# Variants of an antibody Fv against ribosomal protein bL21

Target, large ribosomal subunit protein bL21: MYAVLKTGGKQYRVQEGDVIYVEKLDAEVDSTVELEEVLAVGTDAGIKVGAPVVAGAKVVAKVAAQGKAKKVIVFKYKAKKDYRRKNGHRQPYTKLVIEKIEA

Starting Fv, with heavy chain (HC) and light chain (LC) each numbered sequentially: VH: EVQLVQSGAEVKKPGSSVKVSCKASGGSSKAYILSWVRQAPGQGLEWMGVILHKVGFTNYAQKFQGRVTITADESTSTAYMELSSLRSEDTAVYYCARAESGTSRFHYWGQGTLVTVSS VL: NFMLTQPHSVSESPGKTVTISCTRSSGSITSAYVQWYQQRPGSAPTTVIYENNKRPSGVPDRFSGSIDSSSNSASLTISGLKTEDEADYYCQSSSNTVIMFVFGGGTKLTVL

This is the structural model for those sequences.
Amino acid sequence: MYAVLKTGGKQYRVQEGDVIYVEKLDAEVDSTVELEEVLAVGTDAGIKVGAPVVAGAKVVAKVAAQGKAKKVIVFKYKAKKDYRRKNGHRQPYTKLVIEKIEA
Amino acid sequence: EVQLVQSGAEVKKPGSSVKVSCKASGGSSKAYILSWVRQAPGQGLEWMGVILHKVGFTNYAQKFQGRVTITADESTSTAYMELSSLRSEDTAVYYCARAESGTSRFHYWGQGTLVTVSS
Amino acid sequence: NFMLTQPHSVSESPGKTVTISCTRSSGSITSAYVQWYQQRPGSAPTTVIYENNKRPSGVPDRFSGSIDSSSNSASLTISGLKTEDEADYYCQSSSNTVIMFVFGGGTKLTVL
Repeated sequence: MYAVLKTGGKQYRVQEGDVIYVEKLDAEVDSTVELEEVLAVGTDAGIKVGAPVVAGAKVVAKVAAQGKAKKVIVFKYKAKKDYRRKNGHRQPYTKLVIEKIEA
Repeated sequence: EVQLVQSGAEVKKPGSSVKVSCKASGGSSKAYILSWVRQAPGQGLEWMGVILHKVGFTNYAQKFQGRVTITADESTSTAYMELSSLRSEDTAVYYCARAESGTSRFHYWGQGTLVTVSS
Repeated sequence: NFMLTQPHSVSESPGKTVTISCTRSSGSITSAYVQWYQQRPGSAPTTVIYENNKRPSGVPDRFSGSIDSSSNSASLTISGLKTEDEADYYCQSSSNTVIMFVFGGGTKLTVL
């Protein structure tokens, strides 16, 4: 069983046990969150597709960490001491461990 | 019942792109799964990718990852498959195939679109 | 992630029975439903079996589907063969972990 969930404007295909990094959620580390914006659920019988969400479906996940993405430094073709970070902006994220898909 | 009508045959040069359309008529507005499946001359069916209707989620076979794009326009009930960097081995009949939400079969098939890639 | 292997061709006489196999290379054949499609030359495929053993409306009961978990395979059986059954047949299954579909290589049925 797998689900396609949406959080922070992004879509994730998940199974139980998966680790995903999502836009920061307001939750404490080691707490459990329920993600109810489930767009699809894959089952043995076929794919249930939401219109836009699958009614009654949710994904239960544990908050494993709260953090910021690593900086990505892009050197421009110029003198090195004038280089500026272009993709070094750090976005807050929440690390989730998928515990259960309820469909 | 749903009918899937595809765009007409195309002849393309190597290195170009093709965009095939698949228009649905009749049927309900229920959510569905739409796949593109191709068949080279004398060969079997080859799954290329899928789009989940209304959701917009896509997934592609690894062989086509980076060359194929599947989109849908809900206002015209039309799905599209675009294949870029065409090669002679991309010569095939391209089908759209539709499965209703929560079912396991592609019940509706388009008539197929022949794409010929030659110099 | 997996392949479905079918015999390239089978042939049999009218009135007889033929069985076409579909063997899954990895993961269990029982992890997802198997469909069977018939394709005549110049035409799109049509479903003859879905959900392992179910027939769509209009498909004769001489078409049947089965699963053998011990050989990790599915089978399409056509009894009372008619010349109109001459076609290509494809099995199809899916993954229960990612959104993907797999077709078997296809089997050409000749009715002699």

All structures and binding outcomes here are computed predictions, and none is measured.

## HC I33V

Once HC I33V is in the sequence, predicted affinity is higher. In CDR-H1, isoleucine rests against target I47 and V49, whereas valine reaches only I47, and LC Y33 gains contact with target D44. The shorter side chain may let this hydrophobic target strand seat more comfortably. The mutant becomes the baseline.

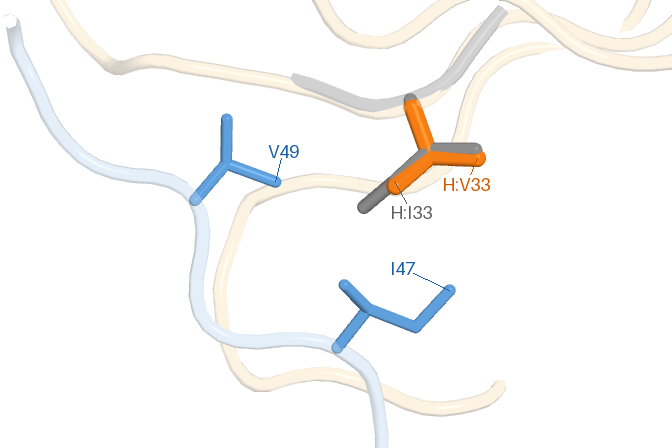
HC I33V is shown with the old side chain in gray, the new one in orange, and target I47 and V49 in blue. Here and below, any dashes link polar atoms that lie close in one sampled model; the description keeps to bonds found in a majority of the models.

## HC G102I

With HC G102I in place, predicted binding falls sharply. This CDR-H3 glycine forms a backbone hydrogen bond with target I47, and the mutant cannot be placed reliably on the target. A branched side chain probably crowds the closely paired backbones. Glycine stays.

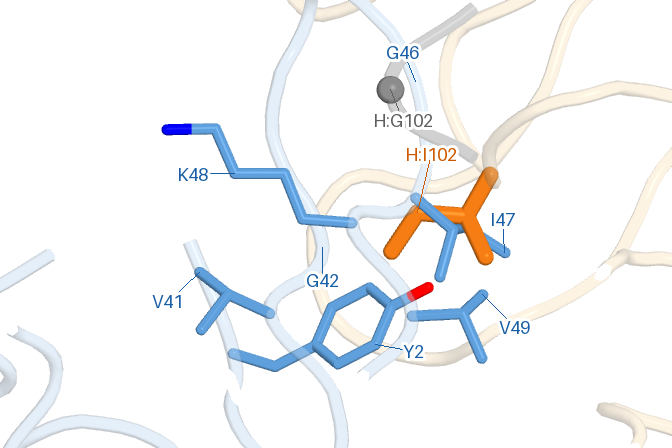
HC G102I is overlaid on the baseline pose, among target Y2, V41, G42, G46, I47, K48 and V49.

## LC Y33Q

What happens to modelled binding with LC Y33Q is that it stays about level. Glutamine keeps this CDR-L1 position's backbone hydrogen bond and packing with target D44, but loses contact with target A45. The aromatic ring appears dispensable, and the baseline is unchanged.

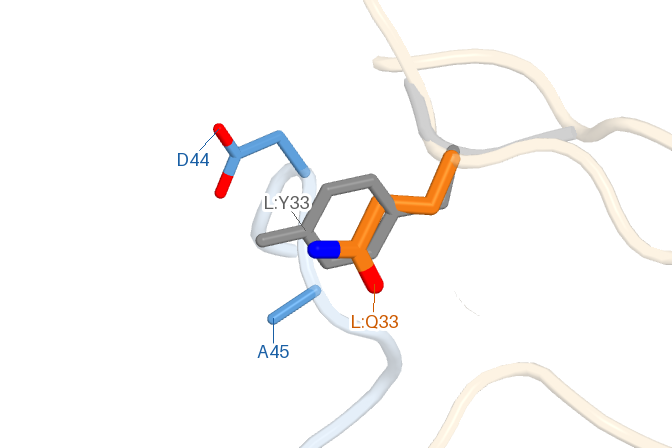
LC Y33Q is shown beside target D44 and A45.

## LC Y33W and LC V98F

Pairing LC Y33W with LC V98F has essentially no predicted effect. Tryptophan preserves the backbone bond to target D44 and lies against A45, though it no longer packs against D44. At LC 98 in CDR-L3, phenylalanine only grazes target Y2 and R13, as valine does. Neither change is kept.

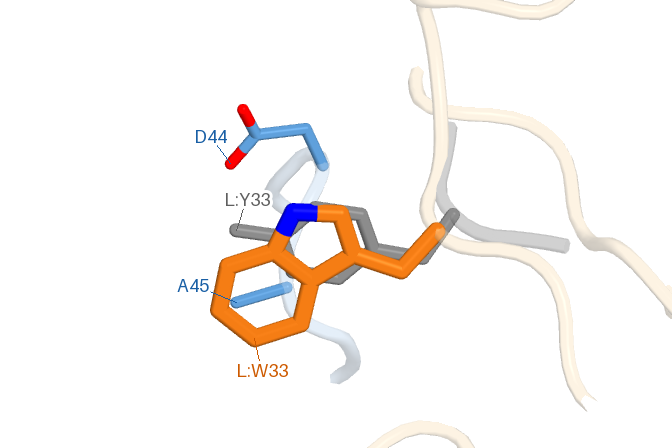
LC Y33W is shown beside target D44 and A45.

## LC S31Y

Once LC S31Y is introduced, expected affinity is about the same. Both serine and tyrosine at this CDR-L1 position make only marginal contact with target D44, so the added ring seems to find no partner. Serine stays.

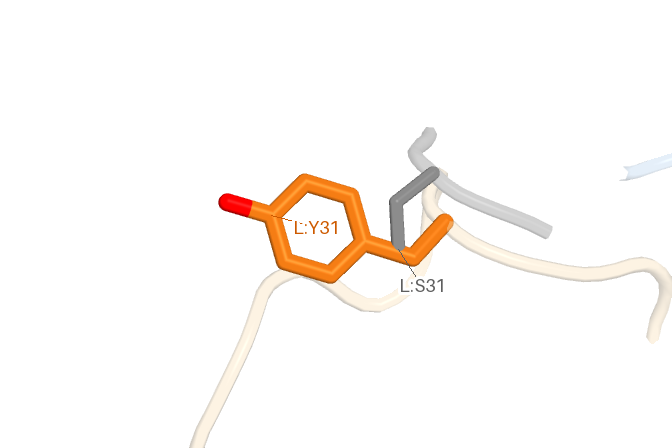
LC S31Y is shown with no target residue near enough to draw.

## HC F57Q and HC G102E

With HC F57Q and HC G102E in place, computed binding falls. In CDR-H2, glutamine retains the phenylalanine's contact with target V4 but loses target Q11. Glutamate keeps the backbone bond to target I47 and adds packing against K48. Losing the ring, replacing the glycine, or both could be responsible, and the pair is dropped.

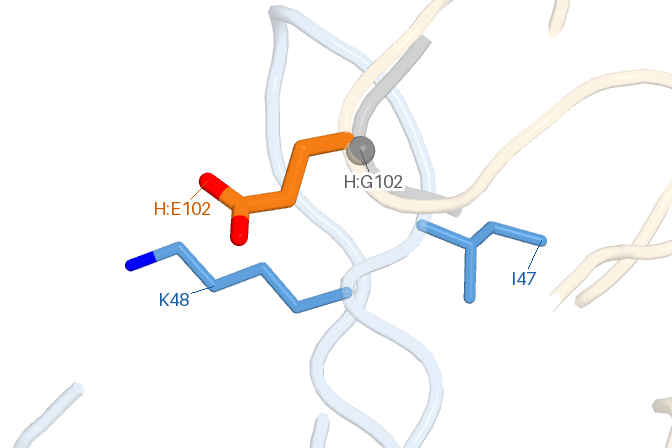
HC G102E is shown with target I47 and K48.

## LC T97F

With LC T97F, modelled binding goes down. Either residue at this CDR-L3 position bonds through its backbone to target R13 and leans on target Q15, so the contacts do not explain the loss. The baseline keeps threonine.

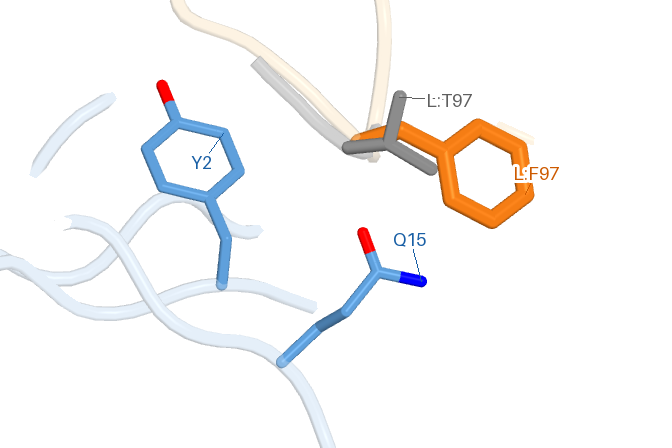
LC T97F is shown with target Y2 and Q15.

## HC S101E and HC T103M

The combination of HC S101E and HC T103M is predicted to be strongly unfavorable. In the baseline CDR-H3, HC S101 touches target V49 and hydrogen-bonds to its backbone, while HC T103 skims target A45, G46 and I47. The mutant yields no dependable complex, and this pairing alone cannot apportion the damage. Both changes are discarded.

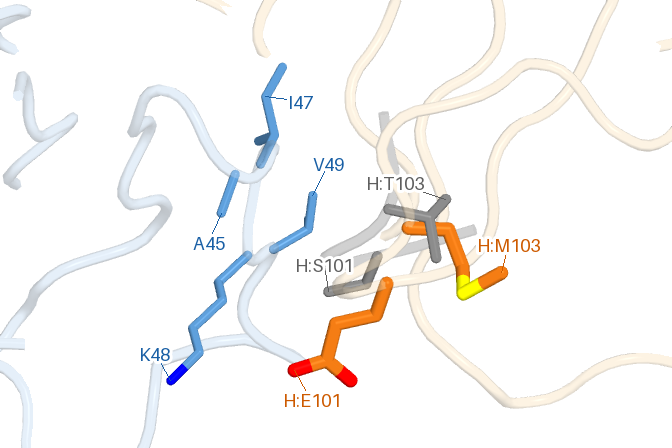
HC S101E and HC T103M are shown with target A45, I47, K48 and V49.

## HC S101E

Once HC S101E alone is in the sequence, predicted affinity is much lower. Glutamate lies against target K48 and V49 but loses serine's hydrogen bond, and LC F101 loses contact with target I47. A neighboring lysine apparently cannot compensate for losing a short hydroxyl suited to the strand's backbone. Serine is retained.

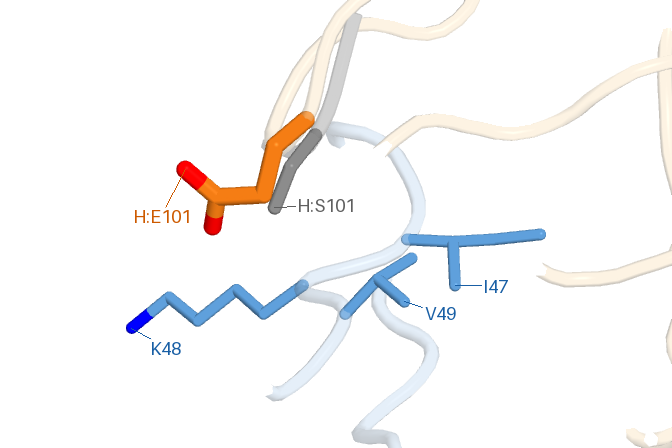
HC S101E is shown with target I47, K48 and V49.

## HC S101L

With HC S101L in place, expected binding drops steeply. Leucine has no hydroxyl to offer the backbone of target V49, and no trustworthy bound arrangement emerges. Since both charged and nonpolar replacements fare badly, the site probably needs serine's small size, its hydrogen bond, or both. The baseline stands.

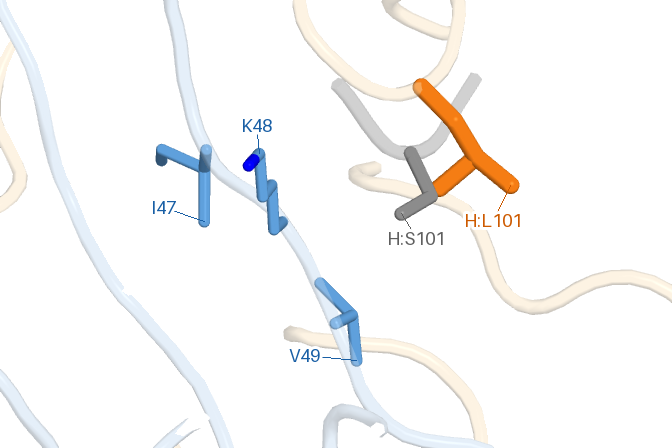
HC S101L is shown with target I47, K48 and V49.

## HC S104L

What happens to predicted binding with HC S104L is that it goes up. This CDR-H3 position trades a backbone hydrogen bond with target A45 for packing across A45, G46 and I47. HC T103 gains a backbone bond to target I47, while LC Y33 stops packing against target D44. Leucine plausibly covers a nonpolar patch and settles the loop along the strand. The change enters the baseline.

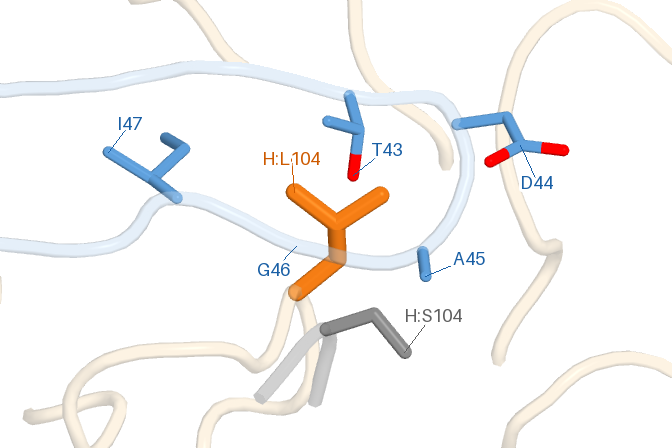
HC S104L is shown with target T43, D44, A45, G46 and I47.

## LC I99V

LC I99V is computed to be favorable for binding. In CDR-L3, valine rests on target Y2 just as isoleucine does. LC N96 recovers a backbone bond to target M1 seen in the starting design, and HC S101 loses its packing against target V49. Less bulk may help the loop meet the target's N-terminus. Valine is carried forward.

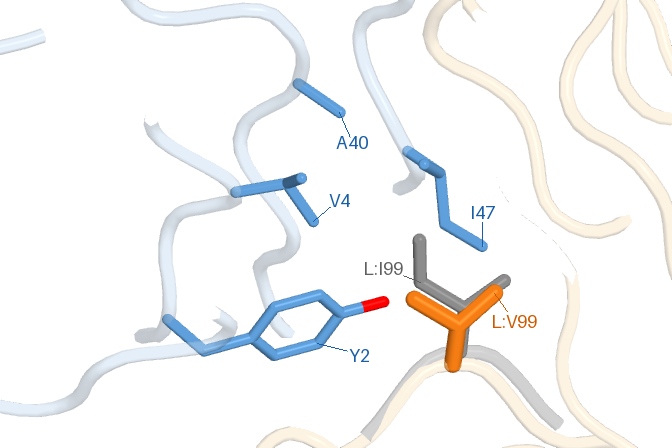
LC I99V is shown with target Y2, V4, A40 and I47.

## HC K54F and LC V99L

Once HC K54F and LC V99L are both present, modelled affinity is lower. Phenylalanine in CDR-H2 contacts target A51 as lysine does, and leucine keeps target Y2 while also reaching I47. Extra bulk at LC 99 may be a burden, but its effect cannot be separated from that of the HC change. Neither is adopted.

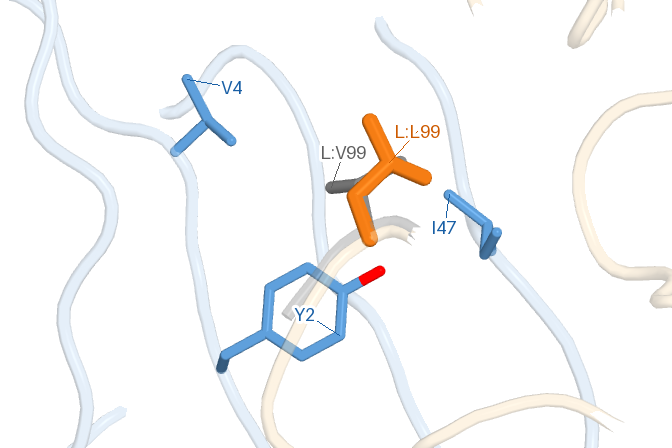
LC V99L is shown with target Y2, V4 and I47.

## LC V98Q and LC V99P

With LC V98Q and LC V99P in place, predicted binding rises. LC V98 packs against target R13 in the baseline, whereas glutamine only brushes Y2 and R13. Proline maintains the contact with target Y2. It may stiffen CDR-L3, and glutamine may suit a partly exposed site, but neither can be credited alone. Both join the baseline.

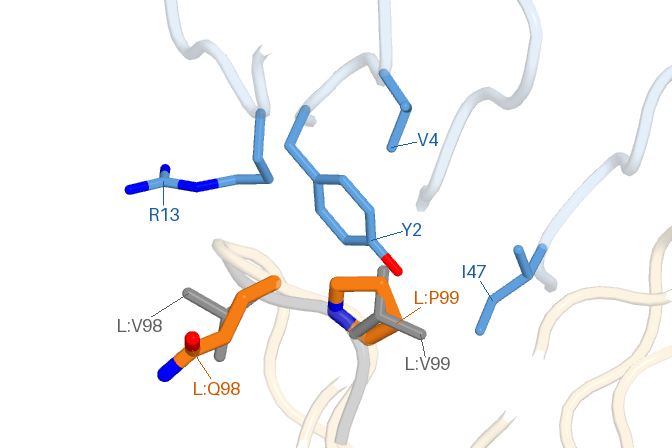
LC V99P and LC V98Q are shown with target Y2, V4, R13 and I47.

## HC V55T

With HC V55T, computed binding more or less stays put. Threonine resembles valine in shape, and this CDR-H2 position keeps both its backbone hydrogen bond to target Q11 and its packing against target L39. Valine remains in the baseline.

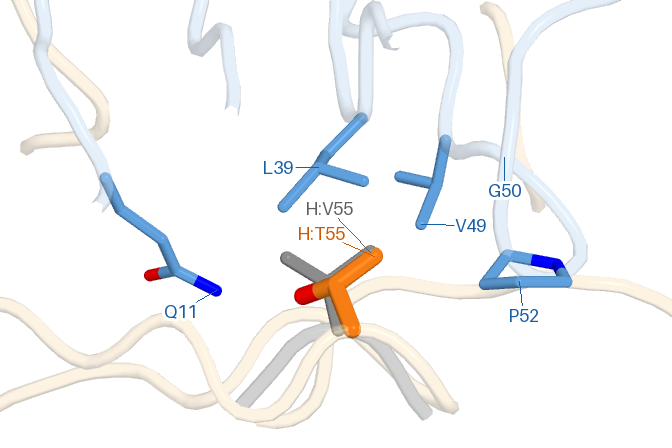
HC V55T is shown with target Q11, L39, V49, G50 and P52.

## HC Y32F

HC Y32F has no appreciable effect on predicted binding. Either ring at this CDR-H1 position scarcely meets target V49, which suggests that the hydroxyl contributes little. Tyrosine is kept.

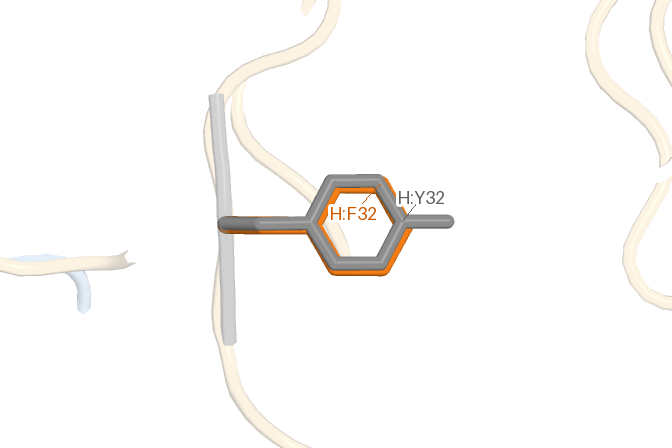
HC Y32F is shown with no target residue near enough to draw.

## The final design and what the predictions favor

The best design of the series carries HC I33V, HC S104L, LC V98Q and LC V99P, and is predicted to bind far better than the start.

Final Fv: VH: EVQLVQSGAEVKKPGSSVKVSCKASGGSSKAYVLSWVRQAPGQGLEWMGVILHKVGFTNYAQKFQGRVTITADESTSTAYMELSSLRSEDTAVYYCARAESGTLRFHYWGQGTLVTVSS VL: NFMLTQPHSVSESPGKTVTISCTRSSGSITSAYVQWYQQRPGSAPTTVIYENNKRPSGVPDRFSGSIDSSSNSASLTISGLKTEDEADYYCQSSSNTQPMFVFGGGTKLTVL

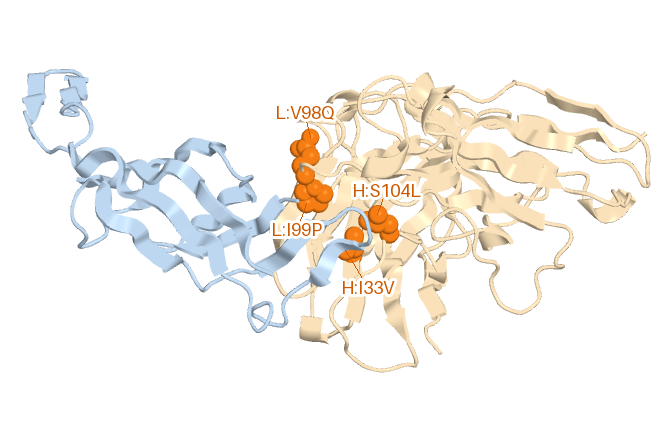
The whole final complex shows the target in pale blue, the binder in pale orange, and side chains that differ from the start as orange spheres.

The predictions favor a CDR-H3 that runs closely along the target strand containing I47 and V49. HC G102 and HC T103 pair with the backbone of target I47, and the small hydroxyl side chain of HC S101 bonds to the backbone of target V49. Nonpolar side chains surround this pairing: HC L104 covers target A45 through I47, HC V33 and LC F101 meet I47, and HC A31 and HC L52 meet V49.

Near the target's N-terminus, the predictions favor a compact residue against target Y2, either valine at LC 99 or, better, proline together with LC Q98. HC F57 supplies a ring against target V4 and R13. Backbone hydrogen bonds link LC N96, LC T97, HC V55 and LC Y33 to target M1, R13, Q11 and D44, respectively. The replacements tried at HC 55 and LC 33 are tolerated, while those at the peripheral LC 31 and HC 32 gain nothing.

The changes to avoid are larger side chains at HC 101 or HC 102 and phenylalanine at LC 97. HC F57Q, HC K54F and LC V99L are suspect, though each appears only in a pair. Overall, predicted binding benefits from small residues where the backbones meet and from added hydrophobic bulk at HC 104.